Researcher: How does the starting nanobody sit on its target, the GDSL esterase/lipase At5g03980-like protein from Capsicum annuum?

Target: MCVFFLTALESGLPLVSPYKDRKANFSHGANFAVSGATALSAEFLTKKNIAMSSTNSSLSVQLGWMSSLFKSNYLPEKLKKSLFLVREIGGNEFNYGLTQGKTIEELRKMVSDAVQTITHGVKKVIGFGATRIAIPGNLPIGCIPDMLTQFLTNNSNVYDEYHCLKDLNNFATFYNHHLQQAIDELKKIYPNVTLIYGDYYNAFLWLLKNSVSLGFDKNSLLKACG

Starting nanobody: QVQLVESGGGLVQTGGSLRLSCAASGRTFSLKYMGWFRQAPGKEREFVSSIILSNGRTFYANSVKGRFTISRDNAKNTVYLQMNSLKAEDTAVYYCAAALGYLYSPNNEDYYDYWGQGTQVTVSS

Here is the predicted structure of the unmutated complex.
């Protein structure tokens, strides 16, 4: 789960430094990701009886760090040329809820709030001067090794033909549908901003189906954010 | 791998109480949920109650809320169902069930991996 931006996609560029490393050089962009971060605030999740496992960092906290960085170091023209990636915000709170005994129906009721929080964050990024924003959808979480382990069952009927948990994948598509609708509305409000929904759900399924023929380790597909 | 043995069933009058027990044996450290389902004659098996073994969170069917209480004793690998204010419609075979993984639908029997043989509960007037 992460939010970050890239100032350039040139050959040979170094990895983007974490923002919490105050001594790092941020001229090529910054990574505001925190492992276990959520779109919904810690206060909201506590109200829903969902405990965060490792951090209370939310999208609003990450946007605050981003605002501080931009005020001190970036010209507006550079931000117009930058690609902003708002990736997998709104996934961790559902994973926290699922492993703490929330039902999938309880989590469906939180989807609108999570999507609204993401769209609010996108509007703030546009307000900083961003004109190029990519917003990936959720992965097919029923296929992720961690989820397969946590929701293990002997009943083959709960798995699809690719050995993925059907109901978790249905939840991910429910979330992705709401996110896509929200992005379509943002495109109407900001016609001069390039807003792209990233179909990471289907991209991940394609990689999973073809991983042996491509020589990838399935576990390596899950290392996008820490 | 895991065996479940129910006990405590029997005949009771309306308004009475029974306490069911389910003892788990084998590789019990791998279990995440234990619970109870029931099947009345001519009806489909239905969810009664379940409990998360790690944190004690409980789930109940609407028909039994306020009357039934599920509890656990992790040291004994045993789950209990205290049934109070029993009604004729509570007459059924009660099955203990256990799940290897977390459940996002604890009322769905398809996600429970192990089942006991069942114990009869009969509520008479």
């Amino acid at each position: 789960m992460c939010v970050f931006f890239l100032t350039a996609l040139e050959s040979g560029l170094p990895l983007v430094s974490p923002y919490k490393d105050r001594k790092a050089n941020f001229s090529h962009g910054a990574n505001f990701a925190v492992s276990g971060a959520t779109a919904l605030s810690a206060e909201f999740l506590t109200k829903k009886n969902i405990a965060m496992s490792s951090t209370n960092s939310s999208l609003s906290v990450q946007l605050g760090w981003m605002s501080s960085l931009f005020k001190s170091n970036y010209l507006p023209e550079k931000l117009k040329k930058s690609l902003f990636l708002v990736r997998e915000i709104g996934g961790n709170e559902f994973n926290y809820g699922l492993t703490q005994g929330k039902t999938i129906e309880e989590l469906r009721k939180m989807v609108s709030d999570a999507v609204q929080t993401i769209t609010h964050g996108v509007k703030k990024v546009i307000g900083f001067g961003a004109t190029r924003i990519a917003i990936p959808g959720n992965l097919p979480i029923g296929c992720i090794p961690d989820m397969l382990t946590q929701f293990l069952t002997n009943n083959s009927n709960v798995y699809d033909e690719y050995h993925c948990l059907k109901d978790l994948n249905n939840f991910a598509t429910f979330y992705n549908h709401h996110l896509q609708q929200a992005i379509d509305e943002l495109k109407k409000i900001y016609p001069n901003v390039t807003l792209i929904y990233g179909d990471y759900y289907n991209a991940f399924l394609w990689l999973l189906k073809n991983s042996v023929s491509l020589g990838f380790d399935k576990n390596s597909l899950l290392k996008a954010c820490g | 791998q895991v065996q479940l043995v129910e006990s405590g069933g029997g005949l009771v009058q309306t308004g009475g109480s029974l306490r069911l027990s389910c003892a788990a044996s084998g590789r019990t450290f791998s279990l995440k949920y234990m619970g109870w389902f029931r099947q009345a004659p001519g009806k489909e098996r239905e969810f009664v109650s379940s409990i998360i073994l790690s944190n004690g969170r409980t789930f109940y069917a609407n028909s039994v809320k306020g009357r039934f209480t599920i509890s656990r004793d992790n040291a004994k690998n045993t789950v209990y169902l205290q049934m109070n204010s029993l009604k004729a419609e509570d007459t059924a075979v009660y099955y203990c069930a256990a799940a290897l993984g977390y459940l996002y639908s604890p009322n769905n029997e398809d996600y429970y991996d192990y089942w006991g043989q069942g114990t009869q509960v009969t509520v008479s007037s």

Modeller: All structures and binding outcomes here are computed predictions, not measurements. Numbering is sequential along each chain, with no antibody scheme.

CDR3 makes most contacts. Binder Gly101, Tyr102 and Tyr104 form backbone-to-backbone hydrogen bonds with target Leu152, Gln150 and Ile104, respectively. Binder Tyr111 and Asp113 add side-chain hydrogen bonds, and in CDR2, Arg57 forms a salt bridge with target Glu106.

Researcher: Binder Leu103 only grazes target Lys102 and Phe151. What does p.Leu103Asp do?

Modeller: This mutant is expected to be a much weaker binder. It has no reliable pose, so I can only infer that a charge suits this spot poorly.

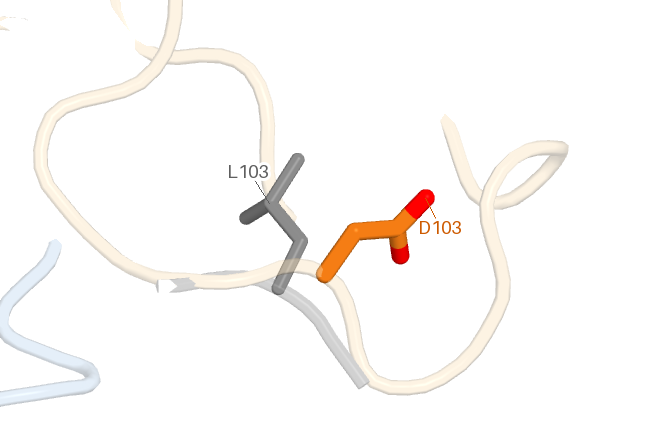
The p.Leu103Asp substitution, old side chain gray and new orange, with no target residue (blue in other close-ups) near enough to draw. Dashes in these pictures mark polar contacts in a single prediction; some don't hold up in repeat predictions, and the text doesn't count them.

Researcher: What about p.Gly101Ile, where the binder's backbone pairs with target Leu152?

Modeller: A much weaker binder is expected, with no dependable placement on the target. The backbone pairing may need glycine's small size or flexibility.

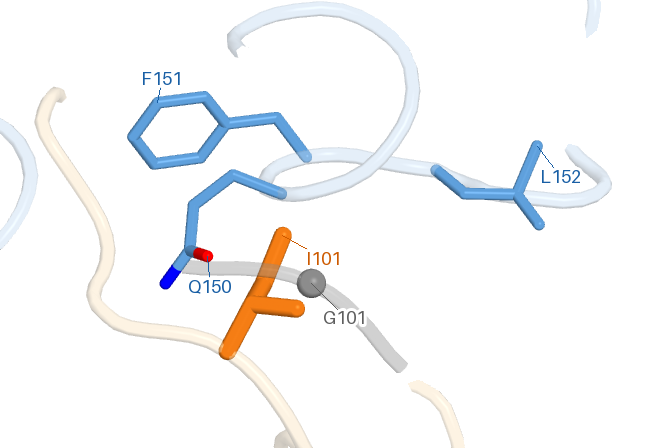
The p.Gly101Ile substitution beside target Gln150, Phe151 and Leu152.

Researcher: Besides its salt bridge, binder Arg57 hydrogen-bonds to the backbone of target Gly101 and lies near the like-charged target Lys102. How does p.Arg57Lys fare?

Modeller: It is expected to be a stronger binder and becomes the best design so far. Lysine keeps the hydrogen bond and rests against target Gly101, still near Lys102. The salt bridge goes, as does binder Pro106's contact with target Thr103. A closer fit may outweigh those losses.

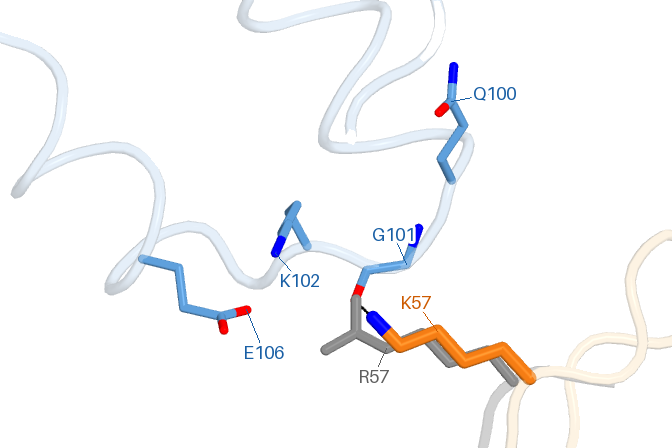
The p.Arg57Lys substitution with target Gln100, Gly101, Lys102 and Glu106.

Researcher: On that background, what about p.Ile52Val? This CDR2 isoleucine brushes target Gln100 and Gly101.

Modeller: Expect a much weaker binder. Valine brushes only target Gly101, while binder Pro106 regains target Thr103. These small shifts don't explain so large a drop.

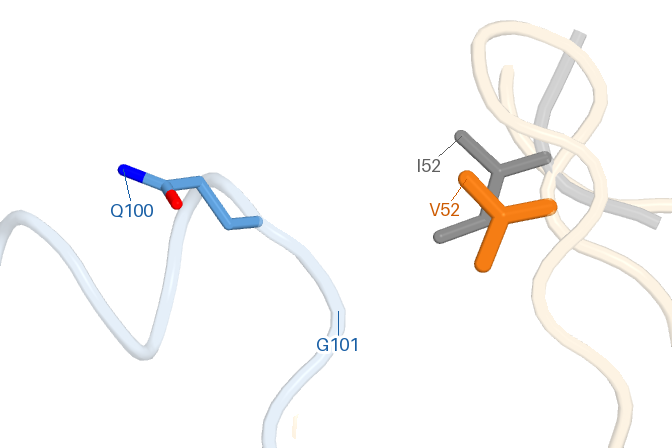
The p.Ile52Val substitution near target Gln100 and Gly101.

Researcher: Binder Asp113 lies against target Thr153 and Asn154, hydrogen-bonding to the former and to the latter's backbone. What happens with p.Asp113Ser?

Modeller: The mutant is predicted to be a far weaker binder. Serine bonds to both the backbone and side chain of target Asn154, and binder Tyr104 gains target Leu98. The hold on target Thr153 disappears, which probably matters more.

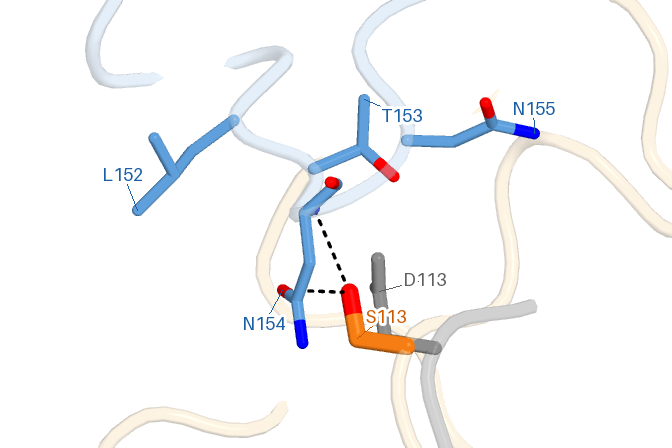
The p.Asp113Ser substitution with target Leu152 through Asn155.

Researcher: And p.Tyr111Asn? The binder's tyrosine leans on target Val158 and hydrogen-bonds to target Asp167.

Modeller: That is expected to give a weaker binder. Asparagine only skims target Thr153, Asn155 and Val158, and seems too short to replace either interaction.

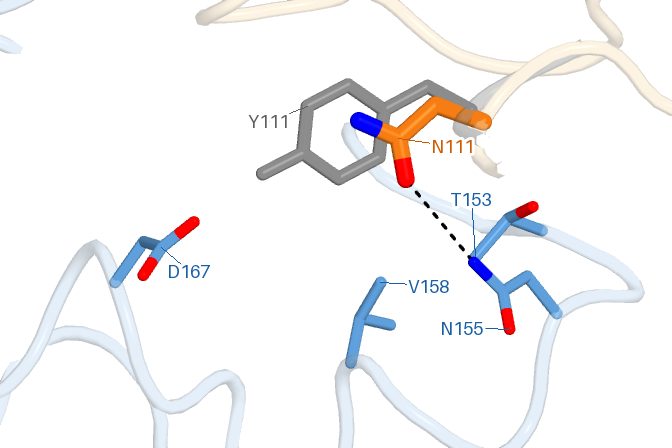
The p.Tyr111Asn substitution among target Thr153, Asn155, Val158 and Asp167.

Researcher: What does p.Ile52Arg do, replacing the binder isoleucine that brushes target Gln100 and Gly101?

Modeller: A stronger binder is expected, so the best design so far now carries Arg52 and Lys57. Arginine touches target Thr99, Gln100 and Gly101 only lightly. Binder Phe59 moves from target Gly101 to Thr103, where binder Pro106 joins it, and binder Tyr104 gains target Leu98. Binder Tyr102 and Asp113 stop packing against target Thr99 and Asn154, respectively. The benefit may come indirectly from this resettling.

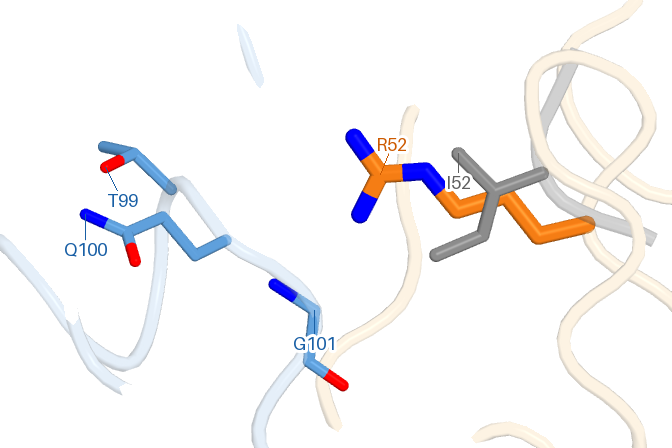
The p.Ile52Arg substitution near target Thr99, Gln100 and Gly101.

Researcher: Binder Asp113 still bonds to target Thr153 and the Asn154 backbone. How does p.Asp113Ser fare in this background?

Modeller: Again it is expected to be a much weaker binder. Serine bonds only to target Asn154, supporting the inference that holding Thr153 matters.

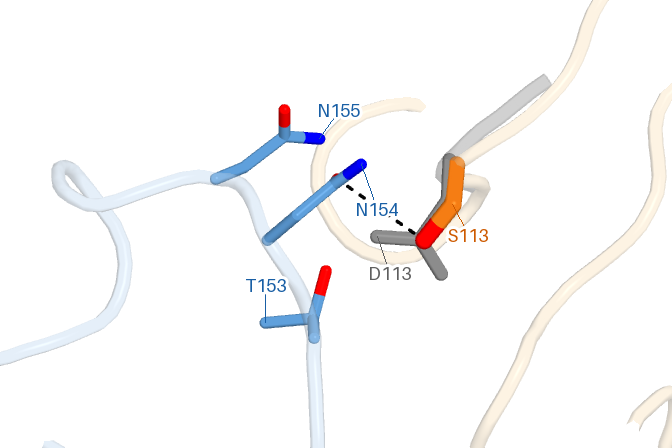
The p.Asp113Ser substitution with target Thr153, Asn154 and Asn155.

Researcher: What about p.Gly101Val, at the binder glycine paired with target Leu152?

Modeller: The prediction is a far weaker binder. That backbone bond is lost, binder Tyr102 loses its bond to target Gln150 and packing against Phe151, and binder Lys57 loses its bond to target Gly101. Binder Ser105 and Asn108 gain bonds to target Asp167, and binder Asp110 meets target Asn157. The added side chain probably pushes the loop out of position.

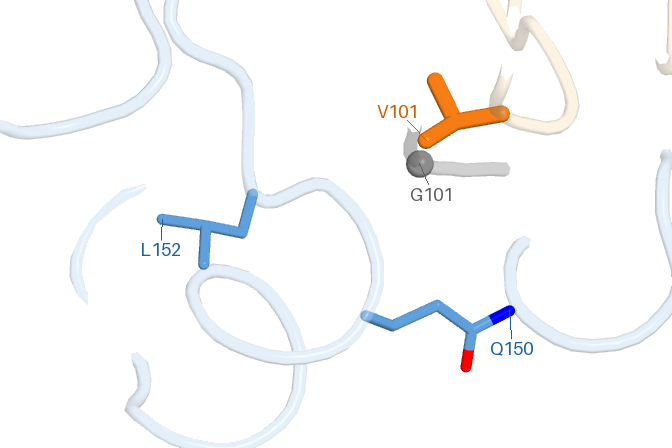
The p.Gly101Val substitution beside target Gln150 and Leu152.

Researcher: Binder Asn107 has no lasting contact with the target. What comes of p.Asn107Tyr?

Modeller: This mutant is expected to be a weaker binder. Tyrosine settles against target Thr103, and binder Asp113 regains packing against target Asn154, so the contacts don't explain the decline.

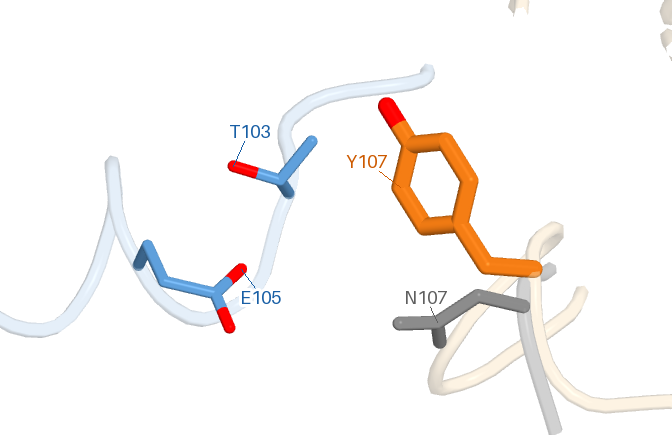
The p.Asn107Tyr substitution near target Thr103 and Glu105.

Researcher: Binder Tyr104 nestles among target Leu98, Ile104, Phe151 and Leu168. How about p.Tyr104Ile?

Modeller: Expect a weaker binder. Isoleucine keeps the backbone bond and most packing, trading target Leu98 for Leu165. Binder Lys57 loses its bond to target Gly101, while binder Phe59 and Asp113 gain packing against target Gly101 and Asn154, respectively. The aromatic ring probably fills this hydrophobic patch better.

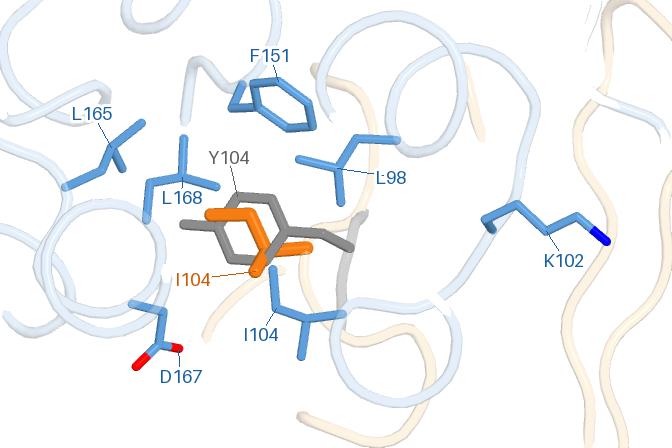
The p.Tyr104Ile substitution among target residues including Leu98, Ile104, Phe151 and Leu165.

Researcher: And p.Leu103Ile, where the binder's leucine now just grazes target Phe151?

Modeller: It is expected to be a much weaker binder. Isoleucine makes the same light contact, which leaves the drop unexplained. Branching nearer the backbone might disturb the loop.

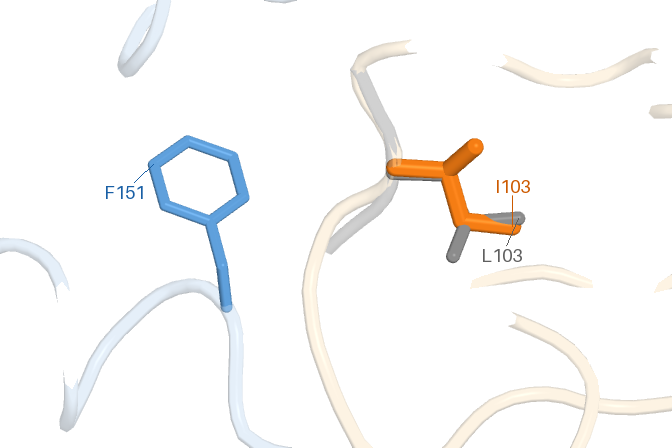
The p.Leu103Ile substitution beside target Phe151.

Researcher: What does p.Tyr104Lys do, where the binder's ring meets target Leu98, Ile104, Phe151 and Leu168?

Modeller: A far weaker binder is predicted, without a trustworthy pose. Burying a charge among those nonpolar side chains is likely costly.

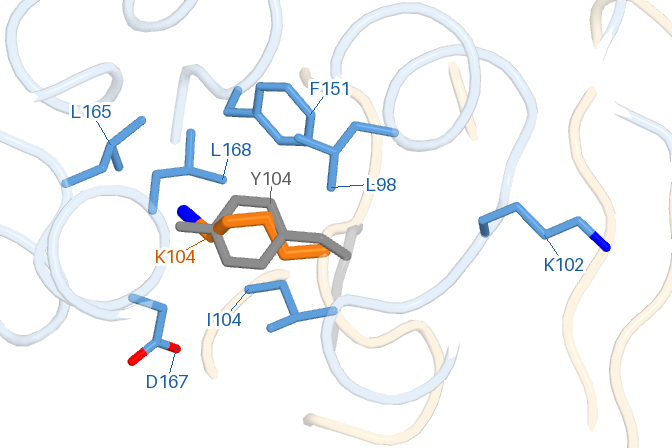
The p.Tyr104Lys substitution among target residues including Leu98, Ile104, Phe151 and Leu168.

Researcher: How about p.Leu103Tyr, at the binder leucine that skims target Phe151?

Modeller: That mutant is expected to be a much weaker binder, and its placement is uncertain. Since aspartate and isoleucine also fare badly, leucine's particular shape may support the loop.

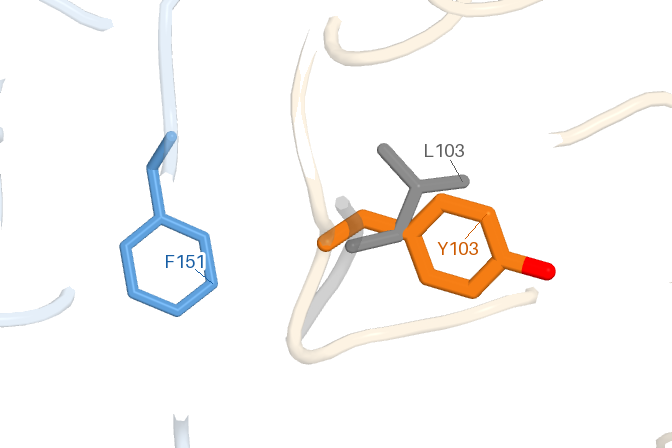
The p.Leu103Tyr substitution beside target Phe151.

Researcher: What about p.Tyr104Leu, replacing the binder's ring in the target's hydrophobic patch?

Modeller: Expect a much weaker binder. Leucine keeps the backbone bond and packing against target Ile104, Phe151 and Leu168, but misses Leu98. Binder Arg52 gains a bond to the backbone of target Gln100, and binder Asp113 packs against target Asn154. Unlike isoleucine, leucine doesn't pick up target Leu165, perhaps explaining its larger drop.

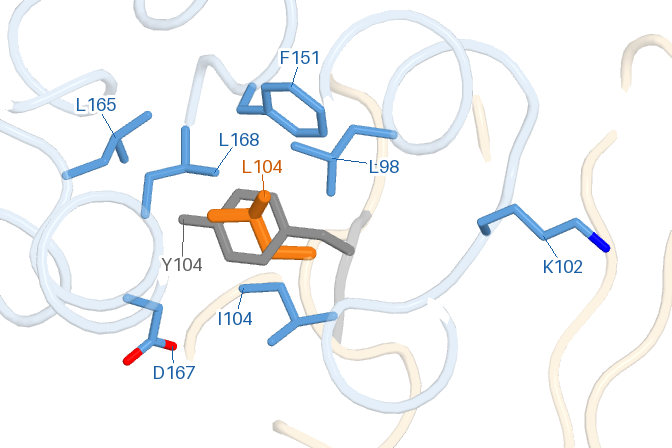
The p.Tyr104Leu substitution among target residues including Leu98, Ile104, Phe151 and Leu168.

Researcher: Binder Leu100 lightly touches target Leu152 and Asn154. What happens with p.Leu100Tyr?

Modeller: It is predicted to be a weaker binder. Tyrosine sits more firmly against target Leu152, so the contacts offer no clear cause.

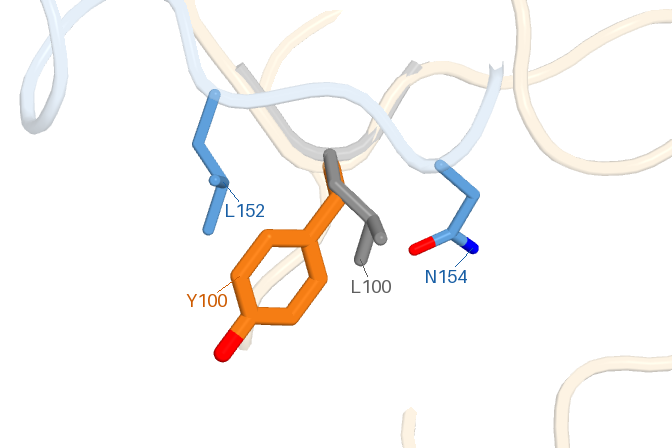
The p.Leu100Tyr substitution near target Leu152 and Asn154.

Researcher: And p.Gly101Ser, at the binder's backbone bond to target Leu152?

Modeller: A much weaker binder is expected, with no reliable pose. Even a small side chain seems to disrupt a fit or backbone shape that glycine allows.

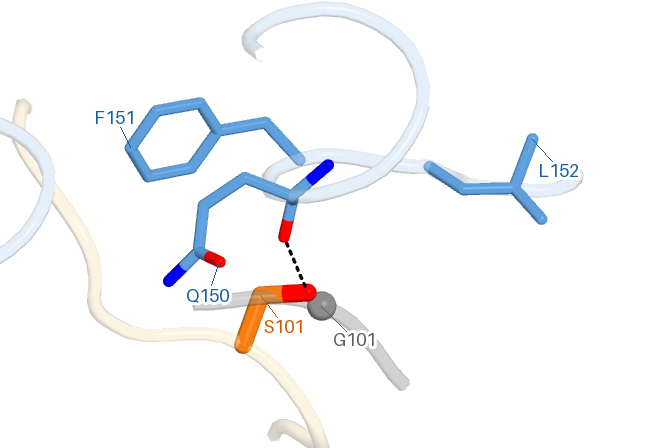
The p.Gly101Ser substitution beside target Gln150, Phe151 and Leu152.

Researcher: Which design is best overall?

Modeller: The one carrying p.Ile52Arg and p.Arg57Lys, which is expected to be a much stronger binder than the starting nanobody. Its interface is confidently modelled, and here binder Lys57 does form a salt bridge with target Glu106.

Final nanobody: QVQLVESGGGLVQTGGSLRLSCAASGRTFSLKYMGWFRQAPGKEREFVSSIRLSNGKTFYANSVKGRFTISRDNAKNTVYLQMNSLKAEDTAVYYCAAALGYLYSPNNEDYYDYWGQGTQVTVSS

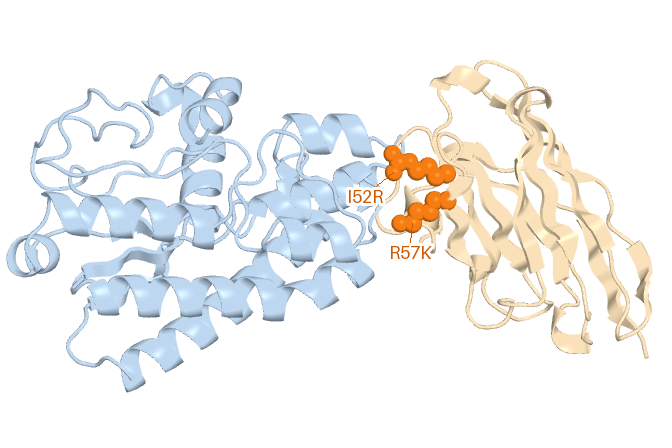
The final complex, target pale blue and binder pale orange, with the changed side chains as orange spheres.

Researcher: What does this target want from a binder?

Modeller: The predictions favor a CDR3 that pairs its backbone with the target through binder Gly101, Tyr102 and Tyr104. They favor glycine at binder position 101, leucine at 103 despite its scant contact, and tyrosine at 104 to fill the hydrophobic patch. Binder Tyr111 supplies a ring for target Val158 and a hydroxyl for target Asp167, while binder Asp113 offers a carboxylate to target Thr153. In CDR2, they prefer arginine at 52 and lysine at 57.

They disfavor adding a side chain at binder position 101, reshaping 103, putting a charged or aliphatic residue at 104, shortening 52, 111 or 113, and placing tyrosine at 100 or 107. Extra contacts alone do not make a stronger predicted binder.